# Mutating a minibinder against chitooligosaccharide deacetylase

The target is chitooligosaccharide deacetylase.

Target sequence: MNAPRYPRDLIGHGENPPQAQWPGSARVAVQFVLNYEEGGENSVLHGDAGSEQFLSEMFNPPSYPARHLSMEGIYEYGSRVGVWRLLKEFEQRALPLTVFGVGMALERHPDVTQAFVELDHEIASHGWRWIHYQAMEEDTERAHLAQAMASLKRLTLGRDPHGLGWYTGRDSPNTRRLVADFGGFEYDSDYYGDDLPFWLQVRKTNGDLAPHLVVPYTLDCNDMRFALPQGFSHGEPFFEYLRDSFDVLYAEGADSPKMMSIGMHCRLLGRPGRMRALQKFLDHIEAHDRVWVCRRLDIARHWKTVHPFDAKTAFVWE

Starting binder sequence: MKKTKRQRLTEALRKLEKSNPSKEEAERYYREILKVAERLKKDPFNRIFARALIRRVKRMLRRLR

The predicted pose of the binder on its target:
Amino acid sequence: MNAPRYPRDLIGHGENPPQAQWPGSARVAVQFVLNYEEGGENSVLHGDAGSEQFLSEMFNPPSYPARHLSMEGIYEYGSRVGVWRLLKEFEQRALPLTVFGVGMALERHPDVTQAFVELDHEIASHGWRWIHYQAMEEDTERAHLAQAMASLKRLTLGRDPHGLGWYTGRDSPNTRRLVADFGGFEYDSDYYGDDLPFWLQVRKTNGDLAPHLVVPYTLDCNDMRFALPQGFSHGEPFFEYLRDSFDVLYAEGADSPKMMSIGMHCRLLGRPGRMRALQKFLDHIEAHDRVWVCRRLDIARHWKTVHPFDAKTAFVWE
Amino acid sequence: MKKTKRQRLTEALRKLEKSNPSKEEAERYYREILKVAERLKKDPFNRIFARALIRRVKRMLRRLR
């Protein structure tokens, strides 16, 4: 019996990454991601043992075995106000979004779900619930995946560009295999380790290898850092970090075009003081002529065309 | 330094909306913007922007009715 192969790919594309060949010879492809999570978080109302603790203005909030009304209110700011402020900003600039939509949250706000569809934003699945999956029983995780996809199919009538991408965020060791088992996804984004898409061969539960495209996401160019202890104290550092990230990638893109993702949450960046920082960044990128602002599905389909899957080179992920 | 087609369309739309035009003037300008945006949609680099702009302009035309 042979020892298992080392399961990490520390090499990726290596020193000489492939030419992305973005449309219009763009130096950088930029994707704005809106995480729609409000209504899917931990709550005793959802049968959970305790209240939500993550991604709010509260310092180290406890998990109560009861409702935490102030936490609920912070989340409701996102669903009641912040989402509309963000949607208006992107519509005014004619810019696309990719929505990472939590199934339970989308079901609880049909008006905003319809707005995402009518504005032609991509909705990728963000799972059924917004919770930690690391220790979840495999059969429970499989059921959540199926429920999320059935729900999204109903809400969007199964139309392109919806339900073709996957993101968990707080995934488990089983998540990617379960995503591959389900099938039909054009990409997943449960990876933060590259500036370009890459192919995997994912070992399914039945033993078959399936082509699997990863479109990396971000935790550093992400407004979640407003809610972290050592994160951004106010809007200006967020703008500066995004600007500096963009400027490095744009300069590199003269010879080696790459992609940049920006993570947003309605309850965080939707606050007026933080929104100003986003507006400054949008003004900054609009001053550049070789920027391709697109949806994550656009990246996935472009990559499949110019760098198609090759079983001889794609890393075996198992 | 010459503005891109996208920058020109965005500026035209902002100027139209700030000028508080008559209904008839607004319809004429929105239809002109729509014509240019439909041509721009043929370019993969601008397709997503153009589609978003077309959707917005068509909505504004409906509101004028």

Every structure and binding effect described here is computed rather than measured.

## Trial 1: A52->S

Binder A52, in helix 3, rests against target A94. With A52->S, the predicted interaction loses strength against the starting design, which remains the baseline.

The variant has no reliable pose, so its contacts are unknown. Serine may press a hydroxyl against a nonpolar spot while being too short to reach a hydrogen-bond partner.

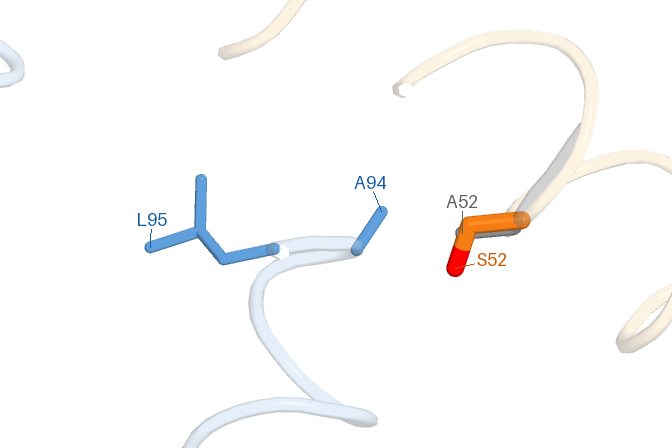
A52->S beside target A94 and L95, with the old side chain in gray, the new one in orange and target residues in blue. In every panel, a dashed line is a polar contact in that particular model; some don't hold up in repeat predictions, and the text doesn't count them.

## Trial 2: R51->K + A52->P + R56->Y

In binder helix 3, R51 forms a salt bridge with target D120, A52 touches target A94, and R56 hydrogen-bonds to the backbone of target Q92. Together, R51->K + A52->P + R56->Y are expected to lower affinity sharply, and the baseline stands.

Again, no dependable pose emerges. Proline is a natural suspect because it disrupts helical hydrogen bonding, but this trial cannot separate the three mutations.

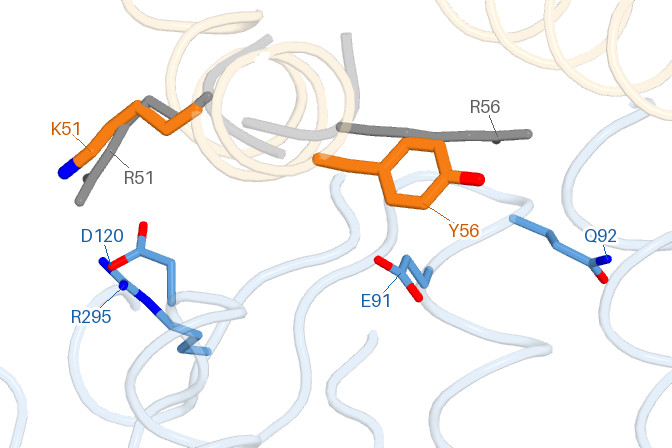
R56->Y and R51->K with target E91, Q92, D120 and R295.

## Trial 3: T10->R

Binder T10 sits in helix 1 with no lasting target contact. With T10->R, the binder is predicted to hold the target more tightly, and this becomes the baseline.

R10 lies against target E286 and forms a salt bridge with it, and binder R14 gains a bridge to the same glutamate. Arginine's length and positive charge probably let helix 1 engage an acid that threonine cannot reach.

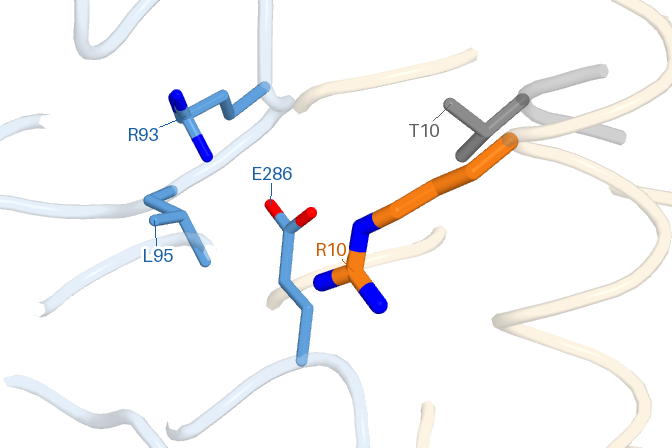
T10->R with target R93, L95 and E286.

## Trial 4: F45->D

Binder F45, in helix 3, nestles among target P23, G24, A26, V291 and W292. The computed outcome for F45->D is a large loss against the baseline, so phenylalanine stays.

The variant cannot be placed on the target with confidence. A likely explanation is that aspartate gives up the ring's packing and brings a charge, costly to bury, into a largely nonpolar patch.

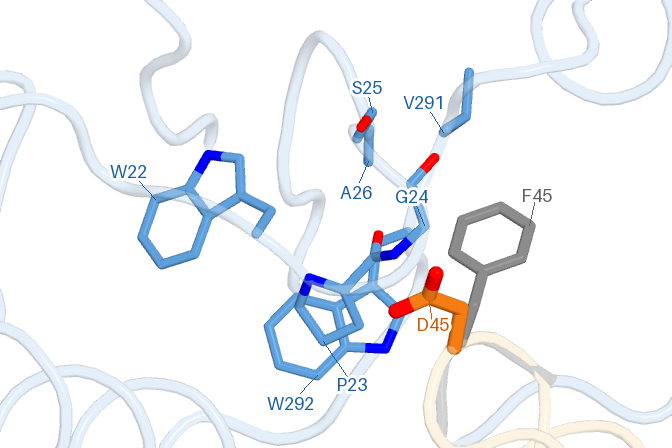
F45->D laid onto the earlier design's pose, among target P23, G24, A26, V291 and W292.

## Trial 5: R56->Y

Binder R56 touches target Q92 and hydrogen-bonds to its backbone. On its own, R56->Y boosts predicted binding and is carried forward.

Y56 leans on target E91, while binder I48 gains contact with target W292. The ring may seat helix 3 well enough to outweigh the lost hydrogen bond. That makes tyrosine an unlikely sole cause of trial 2's result.

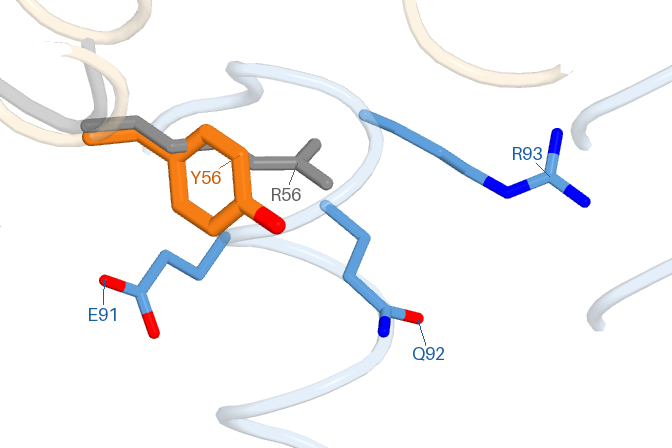
R56->Y with target E91, Q92 and R93.

## Trial 6: R51->E

Binder R51 pairs with target D120 but also lies near the positive target R295. The R51->E variant keeps roughly the baseline's predicted strength and is not adopted.

E51 loses the salt bridge and sits near the like-charged D120, but the repulsion from R295 is gone. With both charges nearby on the target, either sign may be a compromise.

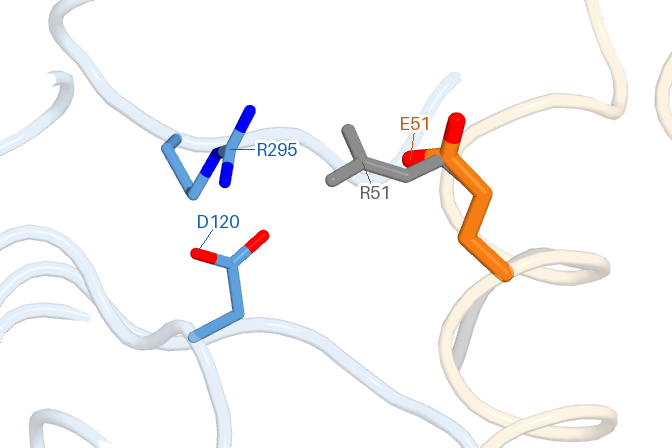
R51->E with target D120 and R295.

## Trial 7: F49->H

Binder F49, in helix 3, lies against target A94. F49->H is expected to lower affinity greatly, so the baseline is unchanged.

H49 still touches A94 and adds a hydrogen bond to its backbone. Elsewhere, binder R10 shifts its packing from target E286 to the like-charged R93, binder I48 leaves target W292, and binder R6 loses a hydrogen bond to the backbone of target D289. The larger, less polar phenylalanine may support the surrounding interface in a way the new bond cannot replace.

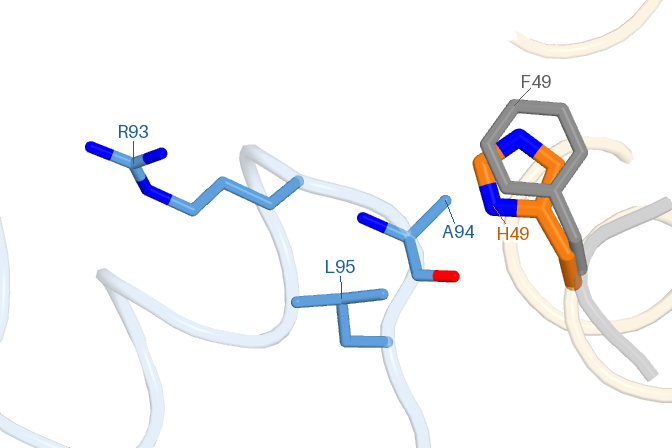
F49->H with target R93, A94 and L95.

## Trial 8: N46->Y

Binder N46, in helix 3, makes no consistent target contact. With N46->Y, the modelled complex is tighter, and the mutation joins the baseline.

Y46 has no consistent contact either. Binder R10 now touches target R93, despite their like charges, and hydrogen-bonds to the backbone of target Q92, while binder R6 loses its bond to the backbone of target D289. Similar shifts accompany trial 7's loss, so the contacts do not clearly explain this gain.

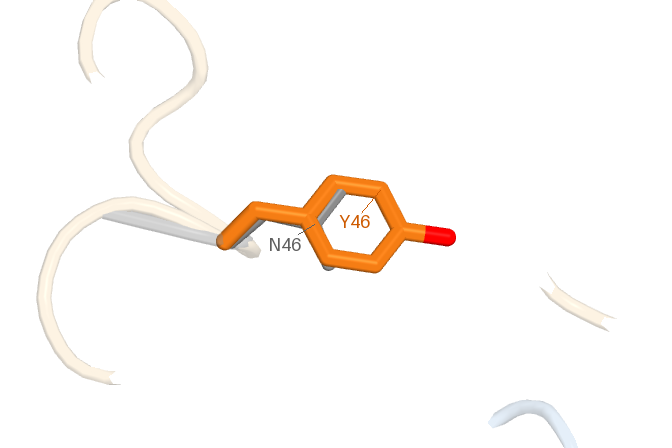
N46->Y, with no target residue close enough to draw.

## Trial 9: R6->K + R14->K + R59->S

In binder helix 1, R6 grazes target V291 and R14 forms a salt bridge with target E286; in helix 3, R59 forms one with target E91. The predicted outcome for R6->K + R14->K + R59->S is a large loss against the baseline, and none is kept.

K6 hydrogen-bonds to the V291 backbone, but K14 only brushes E286 and S59 has no steady partner. Binder R10 trades its Q92 bond and R93 packing for a bond to the target's R93 backbone, and binder P44 meets target P23. The lost salt bridges are a plausible cause, though no mutation is isolated.

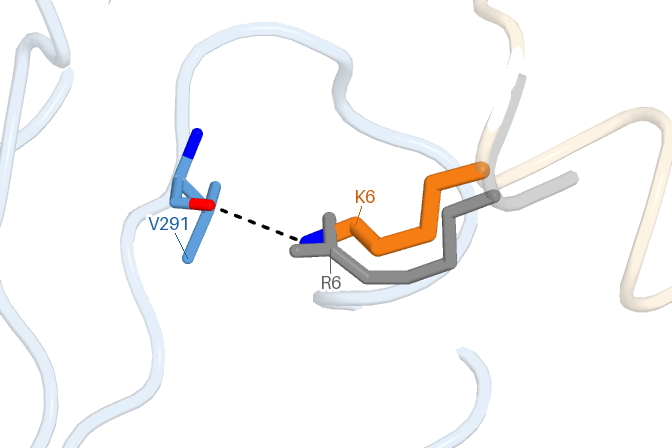
R6->K with target V291.

## Trial 10: F45->V + A52->R + R55->K

Binder F45 contacts target P23, G24, V291 and W292, and binder A52 touches target A94. Further along helix 3, R55 lies against target L119 and D120, bonding to the E118 and L119 backbones and forming a salt bridge with D120. F45->V + A52->R + R55->K boosts predicted binding, and all three enter the baseline.

V45 keeps V291 and W292 and meets target A26 and R290. R52 stretches across target A94, L95 and P96, hydrogen-bonding to H121 and the backbones of L95, L119 and D120. K55 retains only the E118 bond. Binder T4 engages target E286, A287 and H288, while binder Q7 loses its backbone bonds there and R14 its salt bridge.

Arginine's long stem and polar tip seem well suited to a nonpolar surface with hydrogen-bond acceptors beyond it, but the credit belongs to the combination.

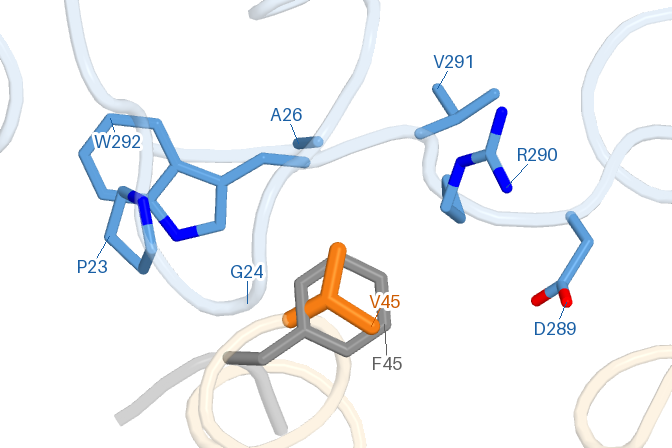
F45->V among target P23, G24, A26, R290, V291 and W292.

## Trial 11: K2->G

Binder K2 lies in the N-terminal loop without a steady target partner. The K2->G variant keeps about the baseline's computed strength and is not carried forward.

Glycine finds no partner either, which suggests this side chain matters little to the interface.

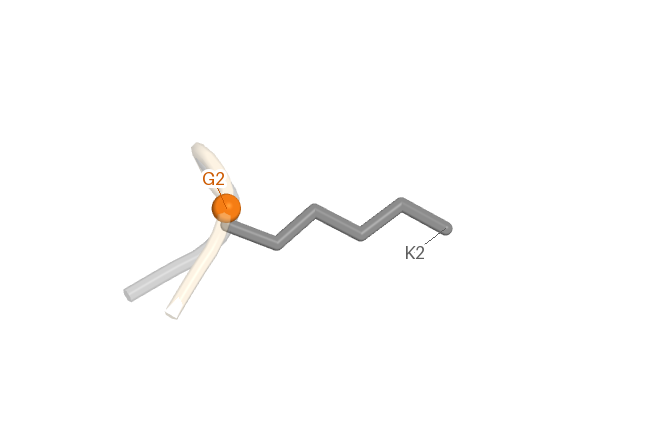
K2->G, with no target residue near enough to show.

## Trial 12: R6->M + V45->G

Binder R6 now rests on target E286 and hydrogen-bonds to the V291 backbone, while binder V45 sits against target A26, R290, V291 and W292. R6->M + V45->G is expected to lower affinity, so the baseline holds.

M6 only skims target L95 and E286, and G45 hardly reaches its patch. Binder P44 loses target G24, although binder L53 gains target A94. Methionine's side chain cannot donate arginine's hydrogen bond, and glycine has no side chain to bury; either or both could explain the loss.

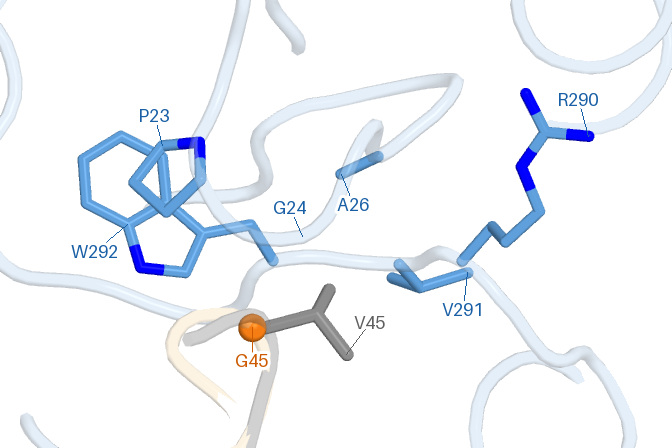
V45->G among target P23, G24, A26, R290, V291 and W292.

## Trial 13: L53->M

Binder L53, in helix 3, makes only glancing contact with target A94. With L53->M, the binder is predicted to bind much like the baseline, and leucine stays.

M53 sits more fully against A94. That extra contact may be too small to matter, or offset by the cost of ordering a more flexible side chain.

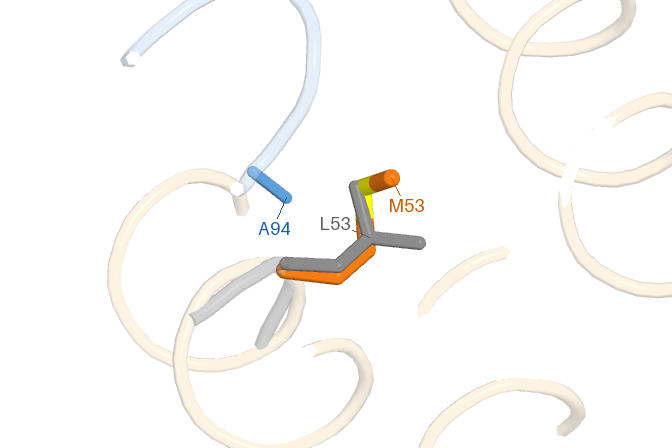
L53->M with target A94.

## Trial 14: K5->P + L34->I

Neither binder K5, in helix 1, nor L34, in helix 2, touches the target consistently. The computed outcome for K5->P + L34->I is a gain over the baseline, and both are kept.

The new residues also lack steady contacts, but binder R6 now meets target V293 and binder L53 settles against target A94. The effect is probably indirect: proline is often tolerated at the start of a helix, and isoleucine could adjust the binder's internal packing. Their separate contributions are unknown.

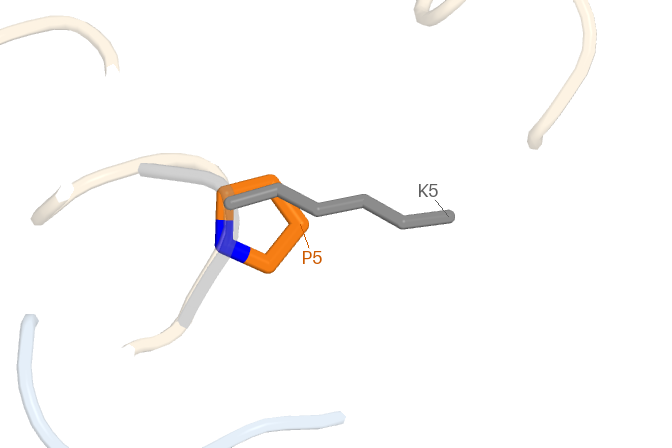
K5->P, with no target residue within drawing range.

## Trial 15: N20->D

Binder N20 sits in the loop after helix 1, with no lasting target contact. N20->D does not appreciably alter predicted binding, so asparagine is retained.

D20 also makes no steady contact, and its charge is presumably too remote to matter.

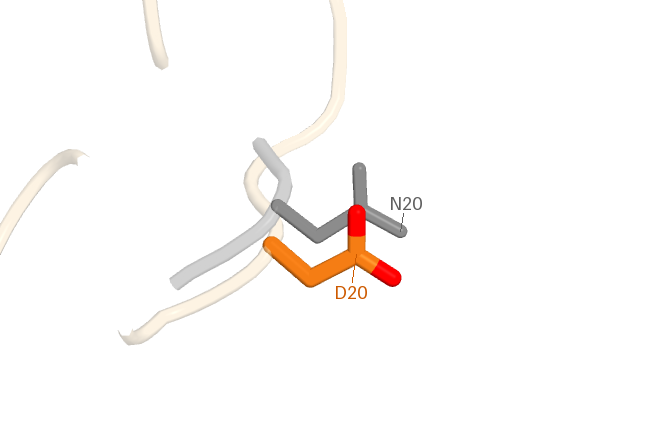
N20->D, with no target residue close enough to appear.

## The resulting design

The best design is the baseline from trial 14, carrying K5->P + T10->R + L34->I + F45->V + N46->Y + A52->R + R55->K + R56->Y. It is predicted to bind far better than the start, and its interface is modelled with confidence.

Final binder sequence: MKKTPRQRLREALRKLEKSNPSKEEAERYYREIIKVAERLKKDPVYRIFARRLIKYVKRMLRRLR

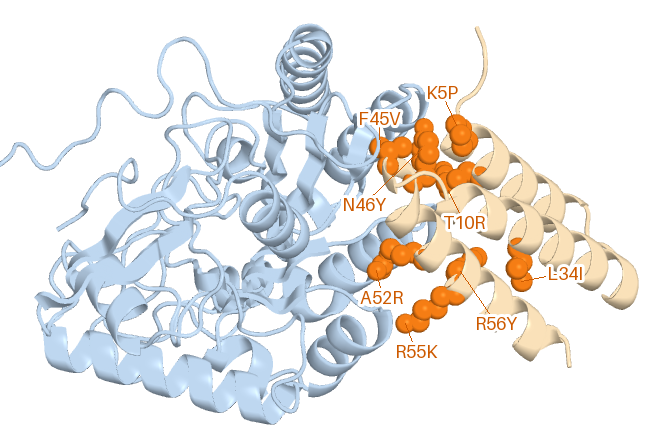
The whole final complex, with the target in pale blue, the binder in pale orange and side chains that differ from the start as orange spheres.

## What this target wants from a binder

The predictions favor a nonpolar face on binder helix 3. Phenylalanine or, in the combination tried, valine at position 45 covers target V291 and W292. Binder I48 meets target P96, W292 and C294, while binder F49 and L53 cover target A94. Position 49 strongly prefers phenylalanine to histidine, whereas 53 also accepts methionine.

Further along, the favored design uses long side chains. Binder R52 crosses target A94, L95 and P96 to hydrogen-bond with L119, D120 and H121. Binder K55 and R59 form salt bridges with target D120 and E91, respectively, and the aromatic Y56 rests on E91. At the helix's other end, the final model shows binder D43 pairing with target R290 and binder Y46 hydrogen-bonding to target D289.

In helix 1, the predictions favor arginine at position 10 to reach target E286, with binder T4, R6 and Q7 gathered around the same acid. Positions 2, 20 and 51 tolerate the single mutations tried.

The predictions disfavor aspartate at 45, histidine at 49 and serine at 52. With less certainty, because these mutations come in groups, they also argue against proline at 52, glycine at 45, methionine at 6 and giving up the salt bridge at 59.